User: A tyrosine on a target loop stands out at this site, near a group of strands bearing more aromatic side chains. The target is a DUF3887 domain-containing protein from Cytophagales, and the design is a 69-residue minibinder.

Target: MKKLLLPFLLFSSMATFAQSEPQRIIDEFFYRYKYKTPDEAVDYLFGTNKYMAKSTEQVENVKYKLNSAITLMGKYYGYDPLRKKTAGENLVIYTFLVRYDRQPIRFNFTFYKANDQWVIFHYSFDDSIAEELKEATKITSLKDNLDR

Starting design: DDFEDGELSLEELEELERYLENYLKELEEELKSTKDEEEKEIARAMMNFAEGFLAIVREEIEKLERRKQ

Predicted starting complex, target first:
């Protein structure tokens, strides 16, 4: 007597090729920023790139600059998406508005995918919200200025 | 989630290209000036990474320039 078992598909190989998406990395960064420290958020972020994680002087400089920038901002309230700009399939830049009591700060994340994994390449911040408002209303104006 | 989506412009890609070129120059100078073998190895690894990234940025620039015909 033979038992017939229906074949079933194993999907394990698809699950094993899951990669960290830039938005997941950014969400974890802001989770650590809020519930741990900004320093730990920066360490997590650069830890996604094994080459940059080893550049401890560069990482410590980013932490110093960030802590200096936020010292007088008051309470942190969260982050809002602003821009997501891509080039092909391997390069993306994300921009966020980060809200504080005193003023917002713009956070910029540049991700690069060399093969099949996204890693951080560049993280920066600035208080250029006036510049963002100008760019949102003046994209055509920038082109017009260049054509003069 | 509610991003203003788009493609990087030629101008933005060229700015990134200049940034990477300057970054590579800084790494090359650090490689020449440091005596610590571990720091040299890190600088070489960073240069290899940045060169790969620069090649991709240049490829995307070429794609955009071909579209301008």
């Amino acid at each position: 007597m033979k038992k017939l078992l229906l074949p079933f598909l194993l999907f394990s190989s698809m699950a094993t090729f899951a990669q960290s998406e830039p938005q997941r990395i950014i969400d974890e960064f802001f989770y650590r920023y809020k519930y741990k420290t900004p320093d730990e958020a920066v360490d997590y972020l650069f830890g996604t790139n094994k080459y940059m994680a080893k550049s401890t002087e560069q990482v410590e400089n980013v932490k110093y600059k960030l802590n200096s920038a936020i010292t007088l901002m008051g309470k942190y309230y969260g982050y809002d998406p602003l821009r997501k700009k891509t080039a092909g399939e391997n390069l993306v830049i994300y921009t966020f508005l980060v809200r504080y009591d005193r003023q917002p700060i713009r956070f910029n994340f540049t991700f690069y995918k060399a093969n099949d994994q996204w890693v951080i390449f560049h993280y920066s911040f600035d208080d250029s919200i006036a510049e963002e408002l100008k760019e949102a209303t003046k994209i055509t104006s920038l082109k017009d200025n260049l054509d003069r | 989630d509610d991003f203003e989506d788009g493609e990087l412009s030629l101008e933005e890609l060229e700015e990134l290209e200049r940034y990477l070129e300057n970054y590579l120059k800084e790494l090359e100078e650090e490689l020449k000036s440091t005596k610590d073998e571990e720091e040299k190895e890190i600088a070489r690894a960073m240069m290899n990474f940045a060169e790969g990234f620069l090649a991709i940025v240049r490829e995307e620039i070429e794609k955009l320039e071909r579209r301008k015909q």

How do they meet?

Advisor: The structures are computed rather than measured, so read every effect on binding as a prediction. That tyrosine, target Tyr51, lies against Ala45, Met46 and Phe49 of the binder's second helix, which continues across target Tyr112, Phe121 and Leu91. The first helix also reaches target Phe121, while a short binder strand pairs with the target backbone from Leu82 to Thr86.

User: What does the first step, E60Y in the second helix, do?

Advisor: It is predicted to be tolerated, with no clear gain, so the start remains the working design. Binder Glu60 rests on target Ala87 and hydrogen-bonds to the Gly88 backbone. Tyrosine bonds instead to target Asn90 and the Ala87 backbone, apparently an even trade.

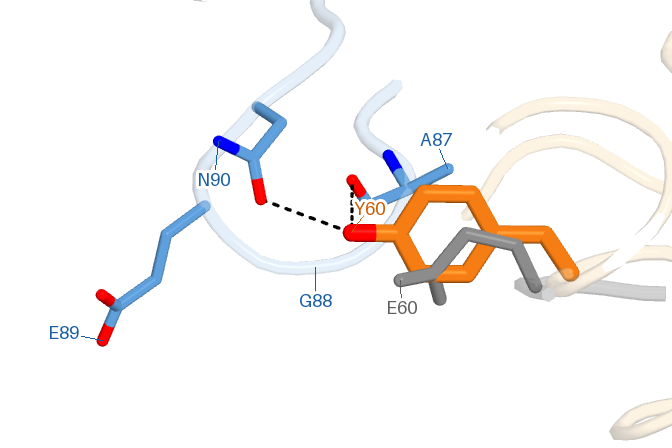
E60Y, with the old side chain in gray, the new one in orange, and target Ala87, Gly88 and Asn90 in blue. Dashes in these pictures mark polar contacts in a single prediction; a bond that most other predictions lack is treated as absent in the text.

User: And F53V, on the same helix?

Advisor: This substitution scores above the start and is kept. Valine touches the same target residues as phenylalanine did: Leu91, Tyr112 and Phe121. Binder Ile56 now reaches target Ala87 and Leu91, suggesting that the smaller side chain lets the helix settle differently.

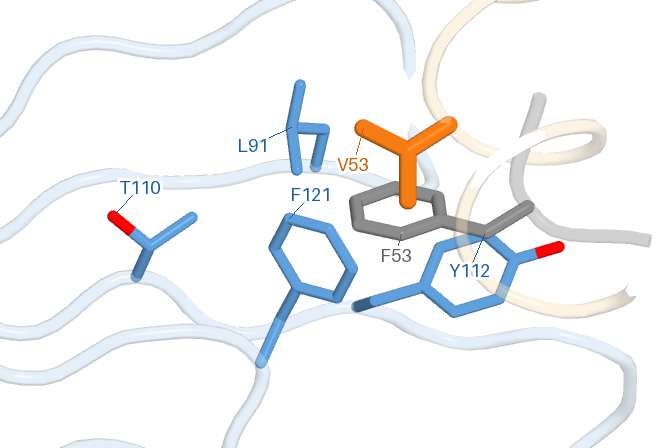
F53V beside target Leu91, Tyr112 and Phe121.

User: What about I56T, a turn further along?

Advisor: I56T is predicted to be advantageous and joins the working design. Isoleucine lies against target Ala87, Asn90, Leu91 and Tyr112. Threonine keeps only Tyr112 but adds a hydrogen bond to it. Its hydroxyl and methyl groups probably suit a tyrosine, which is itself both polar and hydrophobic.

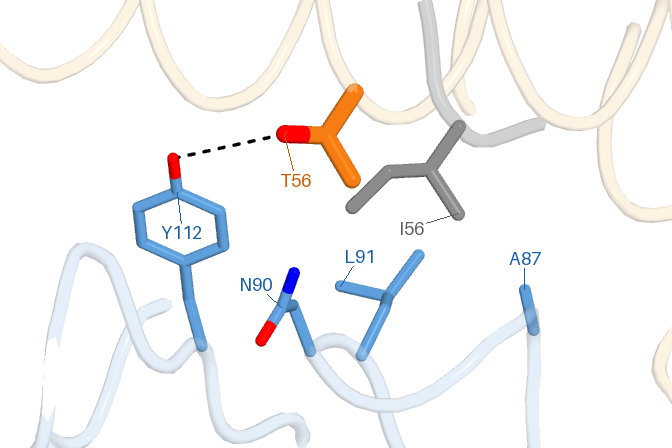
I56T among target Ala87, Asn90, Leu91 and Tyr112.

User: How does L13Y, in the first helix, fare?

Advisor: It scores far below the working design and is dropped. Binder Leu13 only grazes target Ala87, yet with tyrosine the binder cannot be placed reliably. The ring may be too bulky, but there are no trustworthy contacts to confirm that.

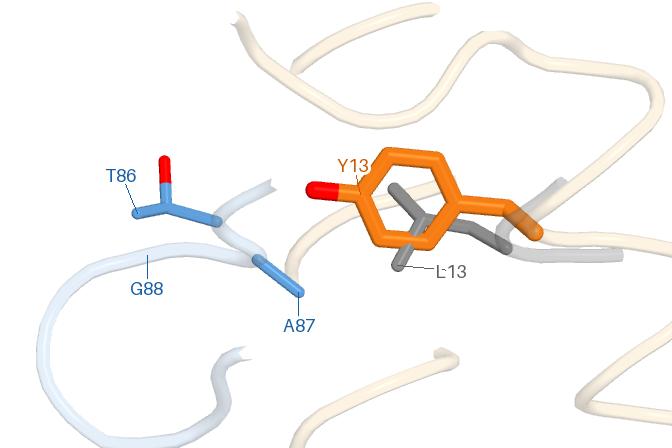
L13Y near target Thr86, Ala87 and Gly88.

User: What happens with E26S and M46R together, one in each helix?

Advisor: The pair is predicted to be advantageous, and both carry forward. Binder Met46 lies on target Tyr51 and Met52; arginine keeps Tyr51, hydrogen-bonds to its backbone and reaches target Ser55. A long chain with a polar tip plausibly suits this loop. Binder Ser26 brushes target Gln58, whereas glutamate has no lasting partner. Neither substitution can be credited alone.

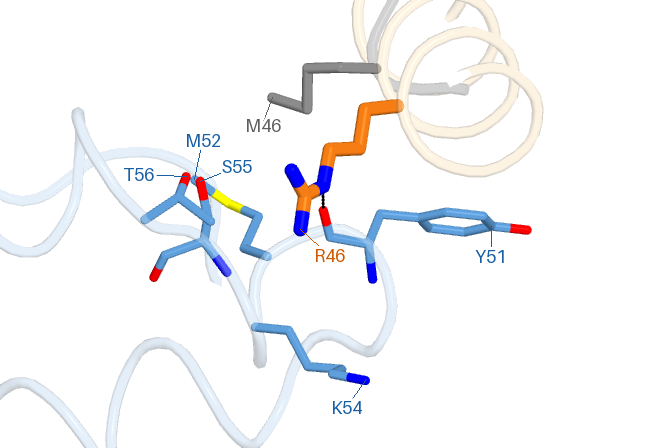
M46R beside target Tyr51, Met52 and Ser55.

User: And E7R, in the binder's strand?

Advisor: The prediction is strongly damaging, so Glu7 stays. Both side chains merely skim target Lys85 and Thr86, which explains little. Positive charge near that lysine may be unfavorable, and binder Leu16 also loses target Thr110 and Phe121.

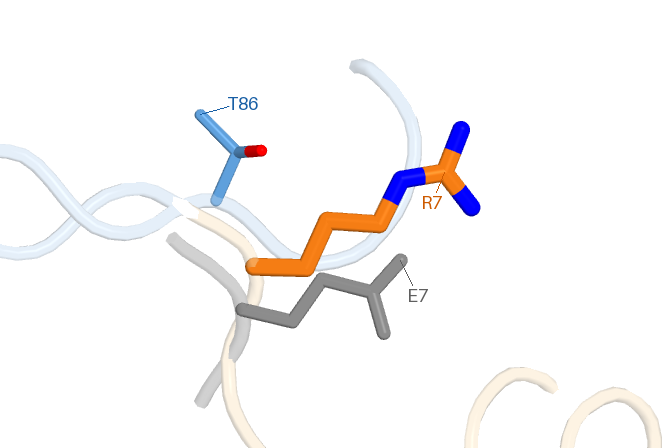
E7R next to target Thr86.

User: What does E60Y do in the present working design?

Advisor: This time it scores below the working design and is set aside. Tyrosine again swaps the bond to target Gly88 for bonds to Ala87 and Asn90. It also touches target Leu91, which binder Val57 loses. The same substitution seems to depend on its surroundings.

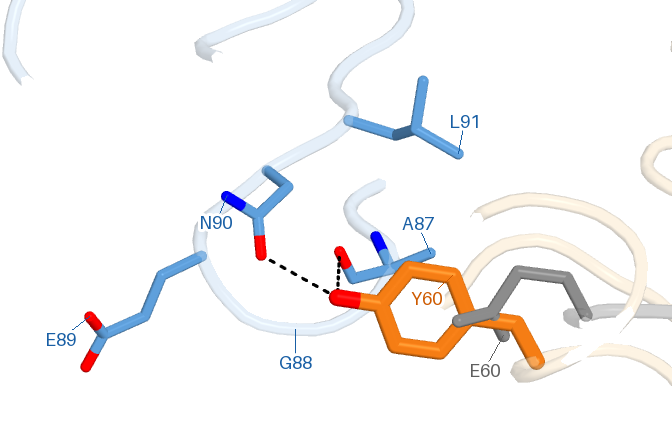
E60Y with target Ala87, Gly88, Asn90 and Leu91.

User: What about G52F, in the second helix?

Advisor: G52F is predicted to be very damaging and is discarded. Like glycine, the ring makes only glancing contact with target Tyr112. Binder Leu16 and Tyr23 lose target contacts, so the added bulk may displace the first helix.

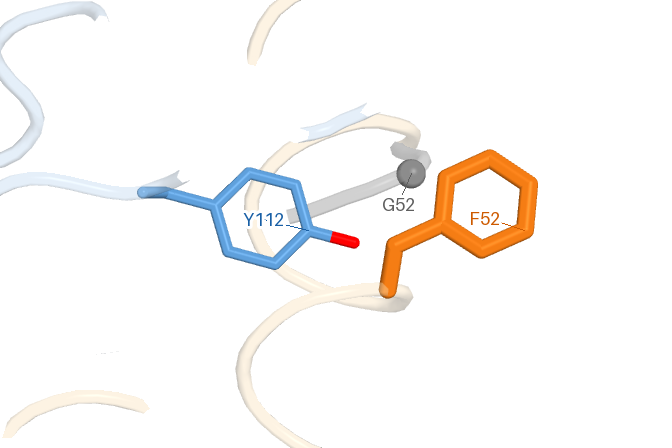
G52F near target Tyr112.

User: How do Y19A and S26Y, both in the first helix, turn out?

Advisor: Together they score far below the working design, and neither is kept. Binder Tyr19 leans on target His122, while alanine finds no regular partner. Binder position 26 just trades a faint touch on target Gln58 for one on Glu57. Losing the Tyr19 ring is a plausible cause, though this step does not isolate it.

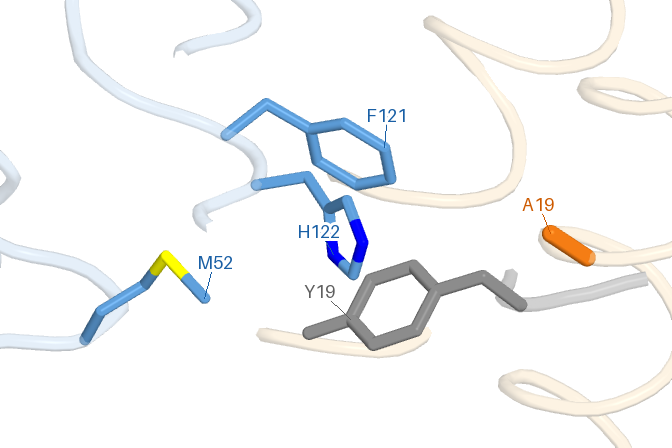
Y19A facing target Met52, Phe121 and His122.

User: And D1Q, at the binder's tip, with Y19K?

Advisor: That combination is predicted to be damaging and is left behind. Lysine loses the tyrosine's contact with target His122, and glutamine scarcely reaches target Pro81 from a previously unengaged position. The salt bridge from binder Glu12 to target Lys85 also disappears. Either substitution could contribute.

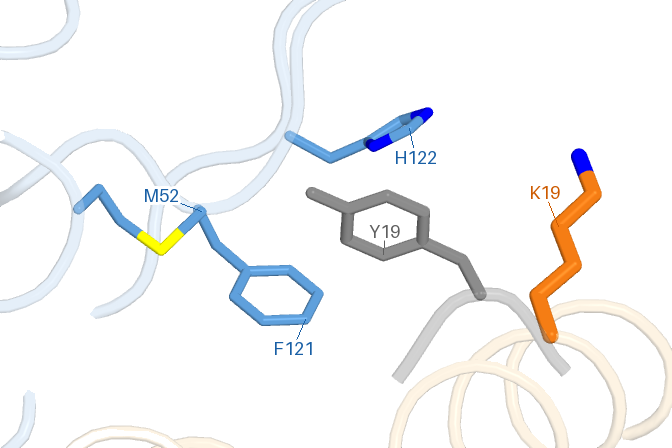
Y19K facing target Met52, Phe121 and His122.

User: What does F3W do, just before the binder's strand?

Advisor: It scores below the working design, so Phe3 remains. Phenylalanine nestles among target Pro81, Arg83, Lys84, Tyr94 and Phe96. Tryptophan keeps them all and adds Leu82, so the local contacts do not explain the decline. Further away, binder Leu16 loses target Thr110 and Phe121, perhaps because the larger ring shifts the binder.

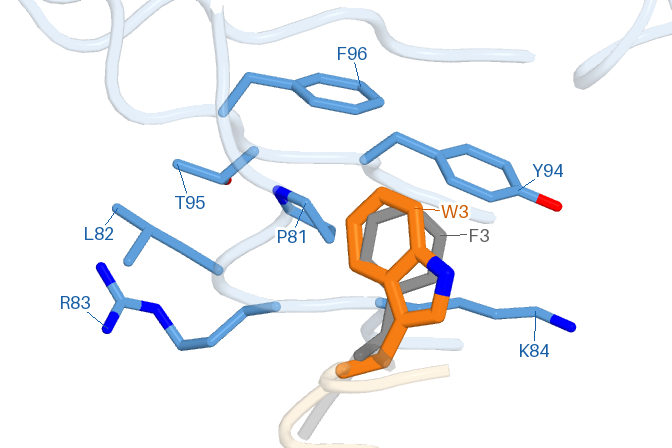
F3W among target Pro81, Arg83, Lys84, Tyr94 and Phe96.

User: What about reversing a charge with E60K?

Advisor: E60K is predicted to be severely damaging and is not adopted. Lysine still touches target Ala87 but bonds to its backbone instead of Gly88's, and binder Thr56 and Val57 both leave target Leu91. Glutamate can accept a hydrogen bond from a backbone amide, which may help seat this end of the helix in the working design.

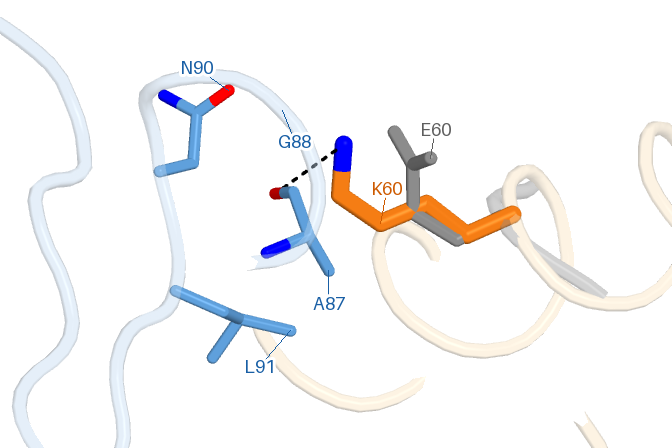
E60K near target Ala87, Gly88 and Leu91, with the old binder laid onto the new pose.

User: And L8I, in the loop after the binder's strand?

Advisor: It scores far above the working design and takes its place. Isoleucine retains leucine's backbone bond to target Thr86 and its contacts with Lys85, Thr86, Ala87 and Ile93, then adds Leu91 and Val92. Branching nearer the backbone probably fits this hydrophobic strand surface better. Binder Tyr19 also gains target Met52.

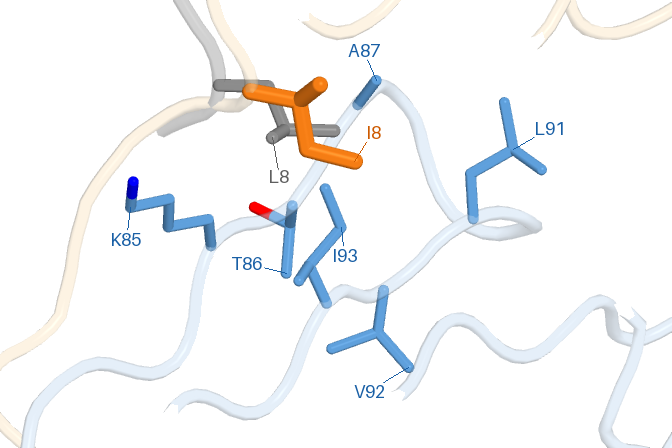
L8I against target Thr86, Leu91, Val92 and Ile93.

User: What follows from I8L combined with V53I?

Advisor: This step is predicted to be highly damaging, so Ile8 and Val53 stay. Leucine gives up target Leu91 and Val92, while binder Ile53 meets target Tyr112 and Phe121 just as valine does. The previous step points to the reversal at position 8 as the likely cause; the separate effect of V53I is unknown.

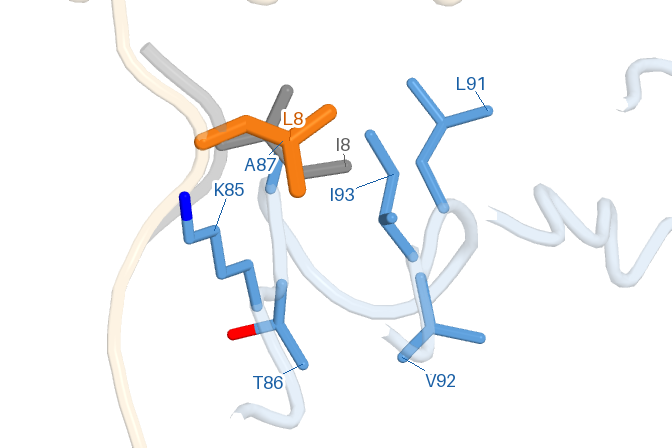
I8L against target Thr86, Leu91, Val92 and Ile93.

User: How does L16F, in the first helix, compare?

Advisor: It scores about level with the working design, which keeps Leu16. Both side chains cover target Thr110, Phe121 and His122, and the ring adds Ile93. There seems to be room for a larger hydrophobic group, without a clear reward.

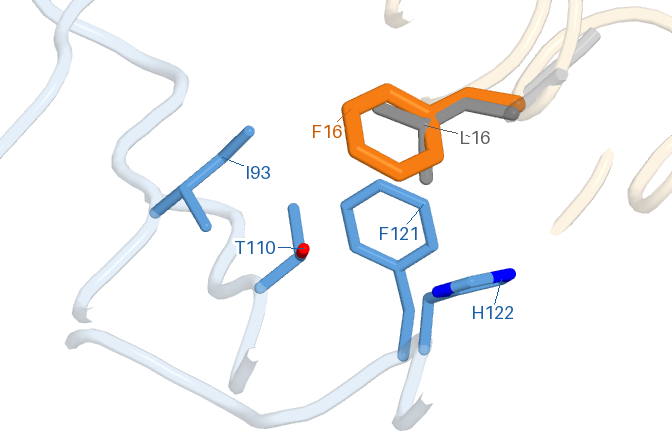
L16F over target Ile93, Thr110, Phe121 and His122.

User: And N22G, further along that helix?

Advisor: N22G is predicted to be tolerated, but it is not carried forward. Asparagine and glycine each make only marginal contact with target Gln58, so this side chain probably contributes little to the interface.

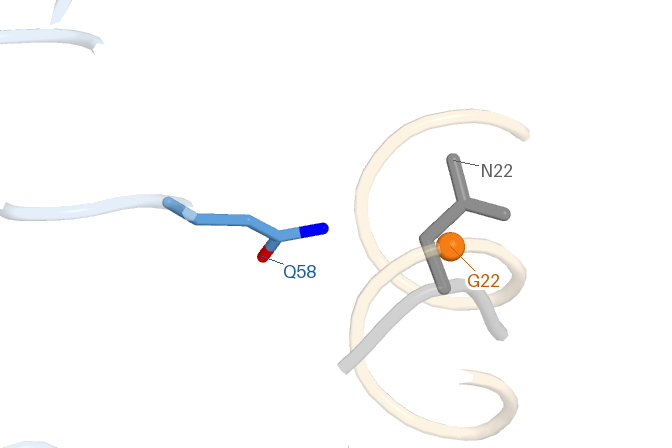
N22G near target Gln58.

User: What about Y23L, next door?

Advisor: The prediction is essentially unchanged, and Tyr23 stays. Tyrosine touches target Met52 and hydrogen-bonds to the Tyr51 and Ala53 backbones. Leucine loses those bonds but keeps Met52 and adds target Thr56. Binder Arg46 meanwhile gains bonds to the target backbone at Tyr51 and Lys54, which may compensate.

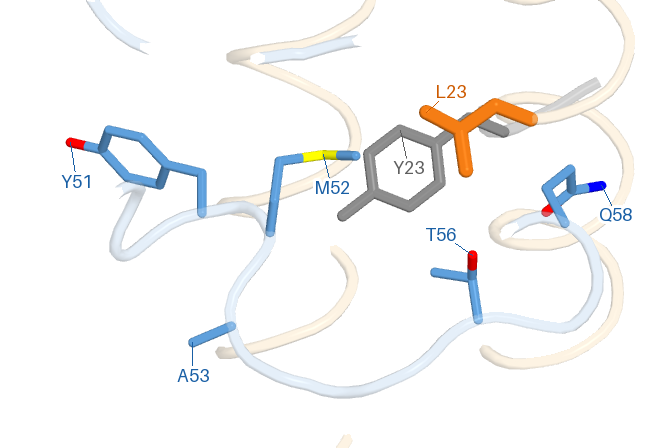
Y23L beside target Tyr51, Met52, Ala53 and Thr56.

User: What do Y19L and R46L do together?

Advisor: They score far below the working design and are rejected. By now binder Tyr19 spans target Met52, Gln58, Phe121 and His122, with hydrogen bonds to Gln58 and the Phe121 backbone. Leucine there keeps only Phe121 and His122, without either bond. Binder Leu46 retains target Tyr51 and exchanges Ala53 for Met52. Lost reach and polarity may matter, but the two effects cannot be separated.

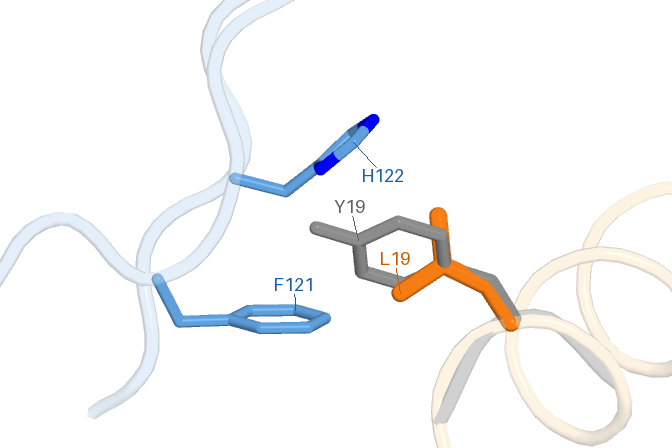
Y19L near target Phe121 and His122, with the old binder laid onto the new pose.

User: Which design is best overall?

Advisor: The one carrying L8I, E26S, M46R, F53V and I56T. It scores far above the start, and its interface is predicted with confidence.

Final design: DDFEDGEISLEELEELERYLENYLKSLEEELKSTKDEEEKEIARARMNFAEGVLATVREEIEKLERRKQ

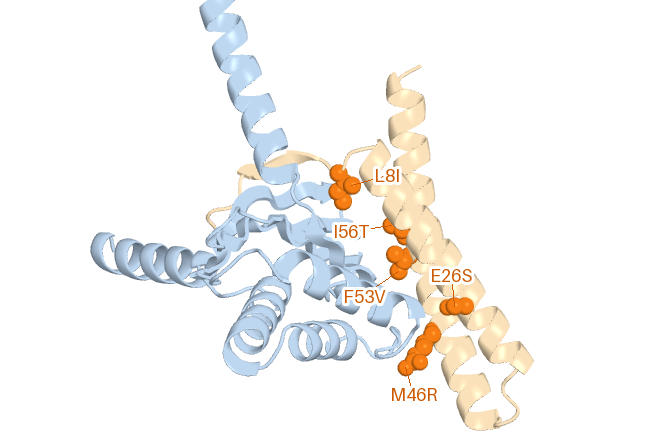
The whole final complex, with the target in pale blue, the binder in pale orange and the side chains that differ from the start as orange spheres.

User: So what does this target want from a binder?

Advisor: The predictions favor a strand that pairs with the target backbone through binder Glu4 and Gly6, flanked by phenylalanine at 3 and, especially, isoleucine at 8. Binder Glu12 supplies a salt bridge to target Lys85.

On the binder's first helix, they favor leucine or phenylalanine at 16 and accept tyrosine or leucine at 23. Tyrosine at 19 looks valuable, though that evidence comes only from paired substitutions.

On the second helix, binder Phe49, never varied, bridges target Tyr51, Tyr112 and Phe121. The favored binder residues around it are a compact valine at 53, a hydrogen-bonding threonine at 56 and glutamate at 60, plus arginine at 46 in company with serine at 26.

The predictions argue against larger aromatic rings at binder positions 3, 13 and 52, and against positive charge at 7 and 60. Extra contacts from a bigger side chain do not by themselves improve predicted binding.